# Fitting a minibinder to a sigma-70 region 4 protein

The site on this target, an RNA polymerase sigma-70 region 4 domain-containing protein from Bacillaceae, is a patch of valines and a tyrosine bordered by mostly acidic side chains. A binder has to cover the nonpolar patch while leaving those charges with water or a polar partner. The candidate is a helical minibinder of 75 residues. All structures and binding outcomes here are computed predictions, not experimental measurements.

Target sequence: MGAISEKERRLESKYPALDNPAGVRMLLGDYHALKERQYAGDYDAVVILVDLATAIERAGLTDRQREALRLVFEDDLSQVDTADMLGVSKQTVNRLVSVGLAKVARVFESWARQGEGYSLDVNETEGERQNDEIH

Starting binder: FARRLKRKVSRIMRRHGRPSPEAIREVAEAYIDAFRGLPDPRDKERVLIVFEAFIRSHGFYPLFAVLEELREELR

Predicted structure:
Amino acid sequence: MGAISEKERRLESKYPALDNPAGVRMLLGDYHALKERQYAGDYDAVVILVDLATAIERAGLTDRQREALRLVFEDDLSQVDTADMLGVSKQTVNRLVSVGLAKVARVFESWARQGEGYSLDVNETEGERQNDEIH
Amino acid sequence: FARRLKRKVSRIMRRHGRPSPEAIREVAEAYIDAFRGLPDPRDKERVLIVFEAFIRSHGFYPLFAVLEELREELR
């Protein structure tokens, strides 16, 4: 049962609080490392990346916010290169990213309020079990 | 989203105490129910990504037949 449990616990404890923009930025900043773990078959990385993709889809990002996040975090472009691709200033890229991160964090906050985890509560490992029979 | 499904599957495995044919069947049913209960094809695909990762990480390779059946259902 615990073949990769210690590594799984470290991954989840590294991202305990995604319901705020700083936590989301940290997760996105590690995007490529997580993708490498996903490629290697890391189950916990797959789960976190699927939830990240879902949160981005549901965040209500404008097209420019979505593109800025993709260019900066997925394509790993510099602020200057991202600004050139979007036809805006570097300051505007920073704003697009900051607002985008906040929107994604709101999705994670919504999930945390529903008891699905990723909350600011640092002890998610003890999460209260809802009685599954009530469904 | 995917974390909730992971936790549900973990509870199934813990309830049985060890990987048994019954536990594996119940896990397969959980993934099938999750897949079929989602109207959006993008969400269905996400379930399959998580399911494949589960199969590979736990070595439950006979479940690939179930995974393939769901992939055909999506197409």

The starting design, which is the first running best, meets the target mainly through its N-terminus, helix 1 and helix 3. Every change is made in the binder.

## The edges of helix 3

Round 1 tries Arg11→Gln/Phe54→Val/His58→Tyr. Phe54 and His58, in helix 3, both rest against target Tyr43, while Arg11, in helix 1, has no lasting contact. The combination is likely a setback for predicted binding. Val54 still meets target Tyr43, but Tyr58 only grazes it and Gln11 remains unengaged. Poorer coverage of the target's ring may explain the loss, though no single change is isolated.

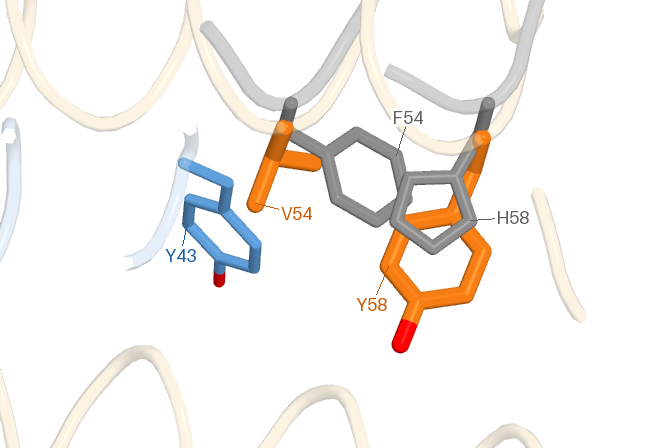
Phe54→Val/His58→Tyr beside target Tyr43, with old side chains in gray, new ones in orange and target residues in blue. Throughout, dashed lines are the polar contacts of just the one model drawn; the text follows the consensus of the predictions, so the two can differ.

Round 2 makes Met13→Ile/Arg14→Tyr/Ile49→Phe. The two helix 1 residues have no regular partner, and Ile49, in helix 3, brushes target Val46 and Val50. The variant's predicted affinity decreases. Phe49 packs against both valines, Ile13 skims target Met1, and Tyr14 finds no partner. The contacts do not explain the decline.

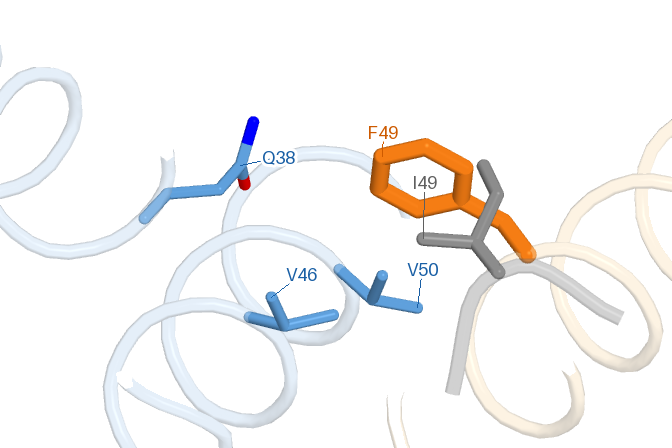
Ile49→Phe with target Gln38, Val46 and Val50.

## The N-terminal segment and the valine patch

Round 3 brings Ala2→Arg/Arg11→Gln/Ala53→Met. Ala2, opening helix 1, sits on target Val47 and Val50 and hydrogen-bonds through its backbone to target Asp51. Ala53, in helix 3, meets target Tyr43 and Val46, and Arg11 is free. Carrying these changes, the binder is greatly impaired in predicted binding relative to the running best. It cannot be placed reliably, perhaps because the alanine sites lack room for long side chains.

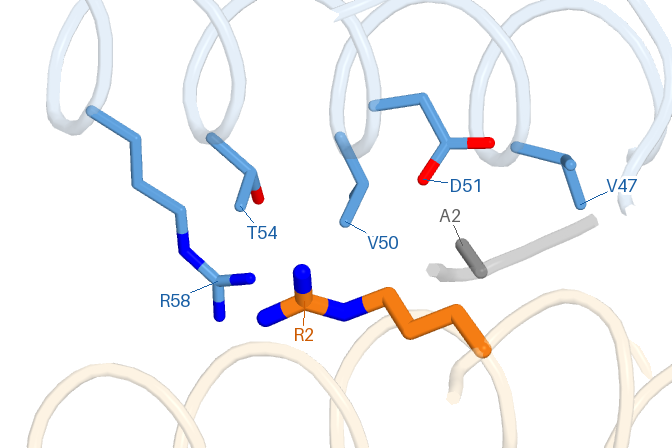
Ala2→Arg, overlaid on the earlier design's pose, with target Val47, Val50, Asp51, Thr54 and Arg58.

Round 4 logs Phe1→Tyr/Lys6→Glu/Asp40→Leu. The terminal Phe1 touches target Val50 and Trp111, with backbone hydrogen bonds to target Asp51 and Glu116. Lys6, in helix 1, lies across target Tyr43 and Val47 and forms salt bridges with target Glu12 and Asp44. Asp40, in a loop, sits near the like charge of target Glu57. Predicted affinity: much worse. No dependable pose emerges. Reversing the charge at position 6 plausibly turns attraction into repulsion, though the other changes may contribute.

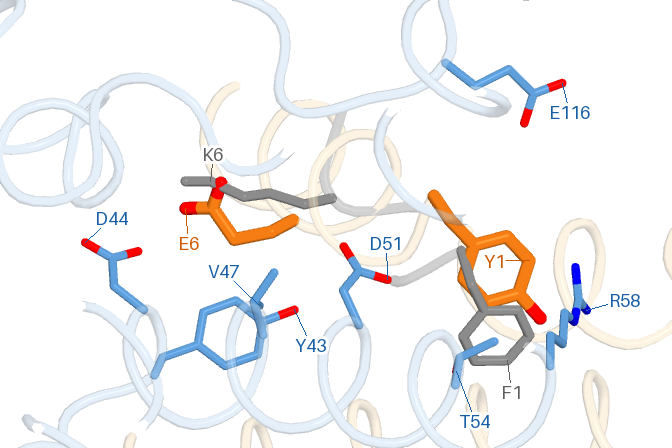
Phe1→Tyr/Lys6→Glu among target residues including Tyr43, Asp44, Asp51 and Glu116.

## Around target Glu57 and the nonpolar center

Round 5 tests Arg42→His alone, where the helix 3 arginine leans on target Glu57. The computed outcome for engagement of the target is a loss. His42 hardly reaches the glutamate, and binder Phe1 loses its backbone hydrogen bond to target Glu116. A shorter, mostly neutral ring probably suits this acidic neighbor less well.

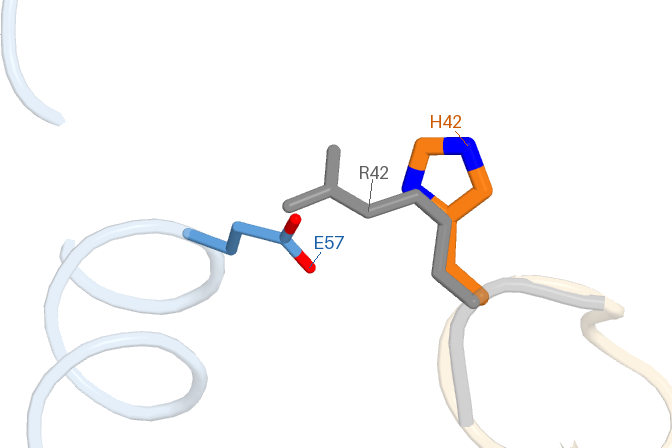
Arg42→His next to target Glu57.

Round 6 applies Arg42→Lys/Ile49→Thr/Val50→Leu along helix 3. Arg42 contacts target Glu57, Ile49 skims target Val46 and Val50, and the binder's Val50 presses on the target's Val50. With these changes, the binder is predicted to grip far worse. Its placement becomes uncertain. Leucine may crowd the center, but each substitution could carry a cost.

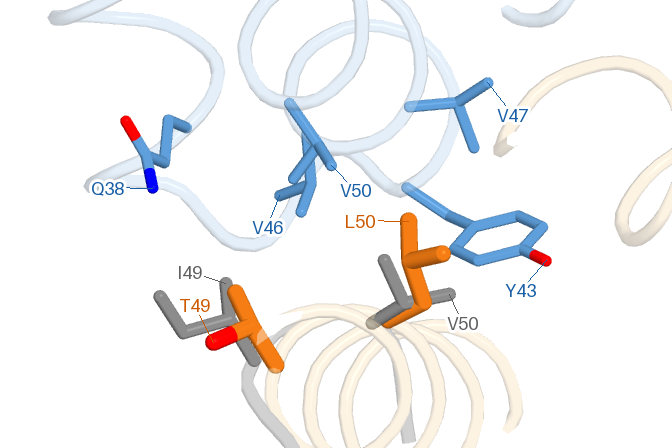
Val50→Leu/Ile49→Thr with target Gln38, Tyr43, Val46, Val47 and Val50.

Round 7 combines Arg42→Leu/Ile49→Glu/Ser57→Val. Arg42 and Ile49 start with the same contacts, and Ser57, farther along helix 3, lightly touches target Gly41 and Tyr43. The set is likely a large setback for modelled binding. There is no trustworthy pose to inspect. Removing a positive charge and adding a negative one would be expected to fit this acidic surface poorly.

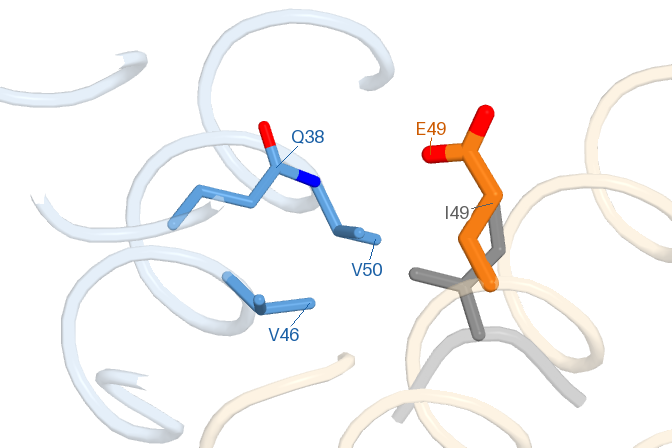
Ile49→Glu near target Gln38, Val46 and Val50.

Round 8 introduces Lys6→Arg/Met13→His/Asp40→His. Lys6 pairs with target Glu12 and Asp44 while covering target Tyr43 and Val47. Met13 is unengaged, and Asp40 neighbors target Glu57. The variant's computed affinity decreases. Its binding geometry is unresolved. Arginine keeps the charge, so shape may also matter at position 6, unless the histidines are responsible.

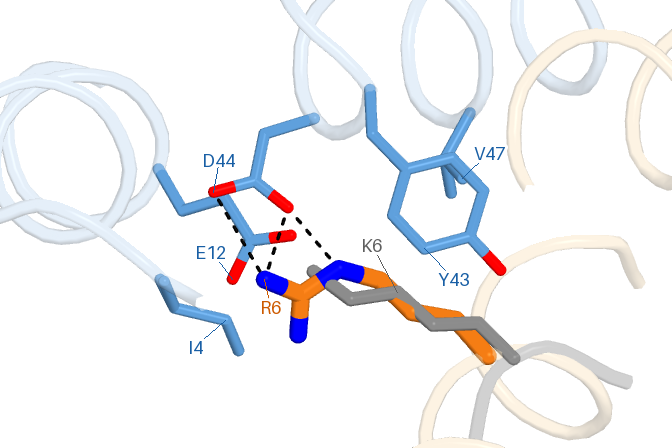
Lys6→Arg with target Ile4, Glu12, Tyr43, Asp44 and Val47.

Round 9 tries Arg11→Ile/Val50→Tyr/Ala53→Ile. Arg11 has no partner, binder Val50 meets target Val50, and Ala53 rests on target Tyr43 and Val46. Carrying this set, the binder is predicted to be severely impaired relative to the running best, still the starting design. No clear docking position is found. The larger side chains at 50 and 53 may hold helix 3 away from the patch.

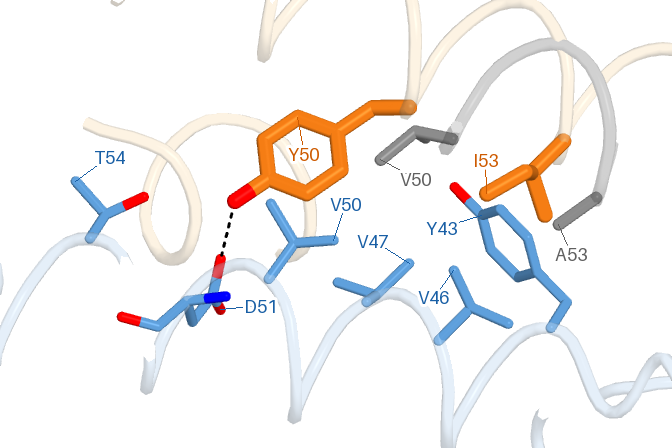
Val50→Tyr/Ala53→Ile among target residues including Tyr43, Val46, Val47 and Val50.

## The first turn of helix 1

Round 10 logs Arg3→Tyr. Arg3 lies against Gly117 and Tyr118 in a target loop, and its backbone hydrogen-bonds to target Asp51. Predicted affinity: improved. Tyr3 keeps these contacts and also reaches target Val47, although binder Phe1 loses its contact with target Val50 and its hydrogen bond to target Glu116. The ring may fill the space between loop and valine patch better than a flexible arginine. This variant becomes the running best.

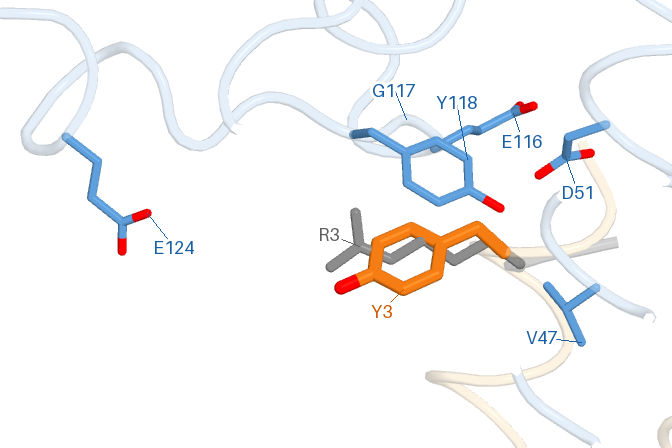
Arg3→Tyr among target residues including Val47, Asp51, Gly117 and Tyr118.

Round 11 tests Ala2→Gln. In the running best, Ala2 touches target Val50 and offers its backbone to target Asp51. The predicted outcome for engagement is a loss. Gln2 preserves both interactions and adds packing against that aspartate, so lost contacts are not the explanation. Confining a longer, polar side chain here may cost more than it returns.

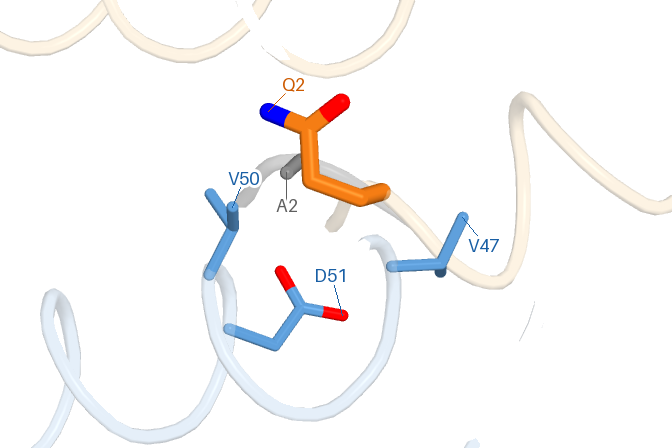
Ala2→Gln with target Val47, Val50 and Asp51.

## The polar rim

Round 12 makes Ala2→Gln/Arg46→Asp/Ser57→Gln. Ala2 sits as before, and Ser57 now rests on target Tyr43. Arg46, in helix 3, lies over target Val50 and Thr54, hydrogen-bonds to that threonine and forms a salt bridge with target Glu57. With these changes, the binder is expected to grip much worse. The complex has no reliable arrangement. Aspartate facing glutamate probably adds repulsion to the cost already seen for Gln2.

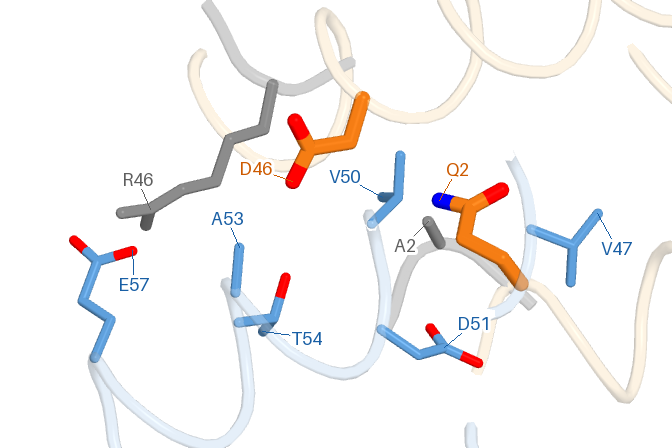
Ala2→Gln/Arg46→Asp among target residues including Val50, Asp51, Thr54 and Glu57.

Round 13 applies Arg4→Ala/Arg42→Ala/Arg46→Asn. Arg4, in helix 1, touches target Glu116, while Arg42 and Arg46 both form salt bridges with target Glu57. This is likely a major setback for predicted binding. The binder's position is again uncertain. Stripping positive charge from opposite the acidic rim is a plausible cause, with each arginine's share unknown.

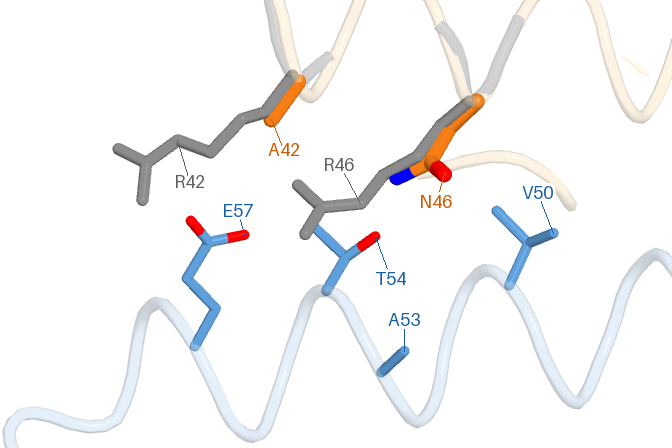
Arg46→Asn/Arg42→Ala, overlaid on the earlier design's pose, with target Val50, Ala53, Thr54 and Glu57.

Round 14 brings Phe1→Pro/Met13→Arg/Ser57→Gln. Phe1 meets target Trp111 and bonds through its backbone to target Asp51, Met13 is free, and Ser57 contacts target Tyr43. The variant's predicted affinity increases. Pro1 sits against target Trp111 and Glu116, Gln57 adds a hydrogen bond to the backbone of target Tyr43, and Arg13 has no steady partner.

Elsewhere, binder Lys6 regains its salt bridge to target Glu12, binder Arg46 reaches target Ala53, and binder Val50 reaches target Val47, while binder Ala2 leaves target Val50. The gain may reflect this reseating or the added positive charge. All three changes enter the running best.

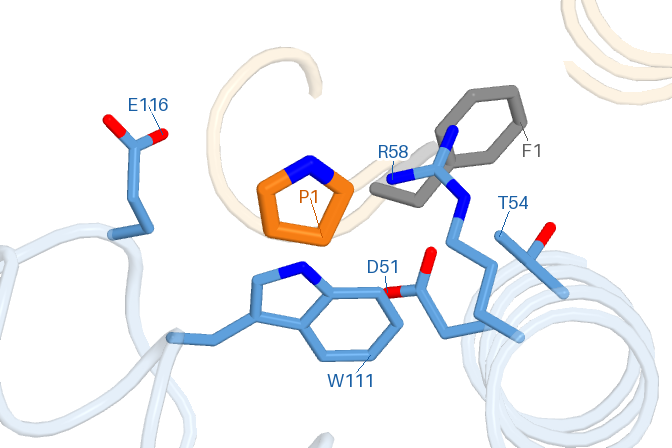
Phe1→Pro with target Asp51, Thr54, Arg58, Trp111 and Glu116.

Round 15 combines Pro1→His/Lys6→Val/Ile49→Trp. Pro1 contacts target Trp111 and Glu116, Lys6 bridges to target Glu12 and Asp44, and Ile49 grazes target Val46 and Val50. Carrying these changes, the binder is strongly impaired in computed binding relative to the running best. The pose moves, and binder Val50 loses target Val47. His1 adds contact with target Asp51 and a hydrogen bond to the backbone of target Glu116, while Trp49 remains marginal. Val6 covers target Tyr43 and Val47 as lysine does, but cannot form salt bridges, which is the likeliest cost.

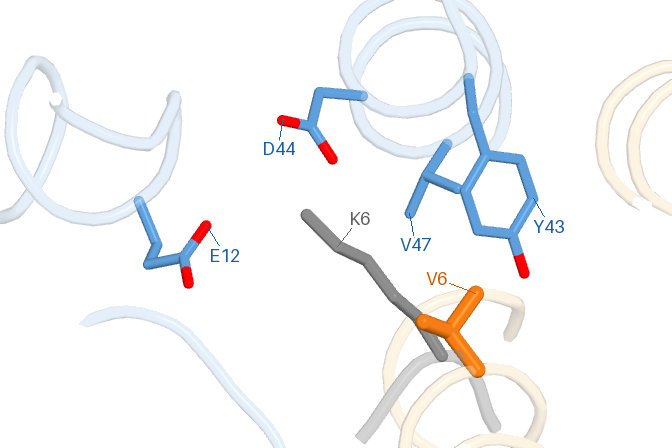
Lys6→Val with target Glu12, Tyr43, Asp44 and Val47.

Round 16 logs Arg46→Lys/Gln57→Ser/Glu68→Asp. Arg46 covers target Val50 and Ala53, hydrogen-bonds to target Thr54 and pairs with target Glu57. Gln57 packs and hydrogen-bonds with target Tyr43, and Glu68, in helix 4, has no lasting contact. Predicted affinity: improved. Lys46 keeps the salt bridge and lies on target Val50 and Thr54. Ser57 only skims target Gly41 and Tyr43, and Asp68 stays unengaged. Binder Arg42 loses its salt bridge to target Glu57, and binder Ala53 leaves target Tyr43. The contacts offer no clear reason for the gain. All three changes are carried forward.

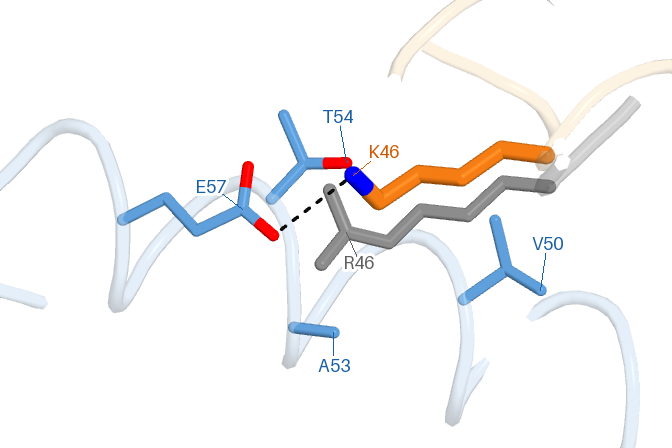
Arg46→Lys with target Val50, Ala53, Thr54 and Glu57.

## The whole interface

The round 16 design is the best overall, with a confidently modelled interface and far better predicted binding than the start. Its net changes are Phe1→Pro/Arg3→Tyr/Met13→Arg/Arg46→Lys/Glu68→Asp.

Final binder: PAYRLKRKVSRIRRRHGRPSPEAIREVAEAYIDAFRGLPDPRDKEKVLIVFEAFIRSHGFYPLFAVLDELREELR

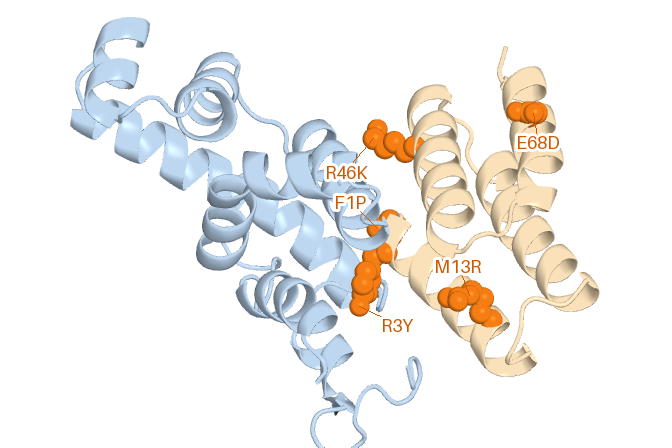
The final complex, with the target in pale blue, the binder in pale orange and side chains that differ from the start as orange spheres.

The predictions favor a compact binder N-terminus. Pro1 meets target Trp111 and Glu116, and the backbone at positions 2 and 3 hydrogen-bonds to target Asp51. Single changes support alanine over glutamine at 2, and tyrosine over arginine at 3, against target Gly117 and Tyr118.

At the center, they favor small nonpolar side chains, with binder Val50 on target Val50 and binder Ala53 on target Val46. Rings surround target Tyr43: binder Phe54 and His58 pack against it, and binder Tyr31 supplies a hydrogen bond.

At the rim, they favor complementary charges. Binder Arg4, Lys6 and Lys46 pair with target Glu116, Asp44 and Glu57, respectively, and binder Asp43 pairs with target Arg58. Binder Arg42 also looks worth keeping, since every variant replacing it fares worse, although its salt bridge is absent from the final model.

The predictions disfavor bulk at binder positions 2, 50 and 53, and neutral or acidic replacements at 6 and 46. Larger rings at 49 show no benefit. Most of these cautions rest on combined changes, so they support the overall pattern more firmly than any one substitution: small side chains over the target's valines, rings around its tyrosine, and long positive side chains toward its acids.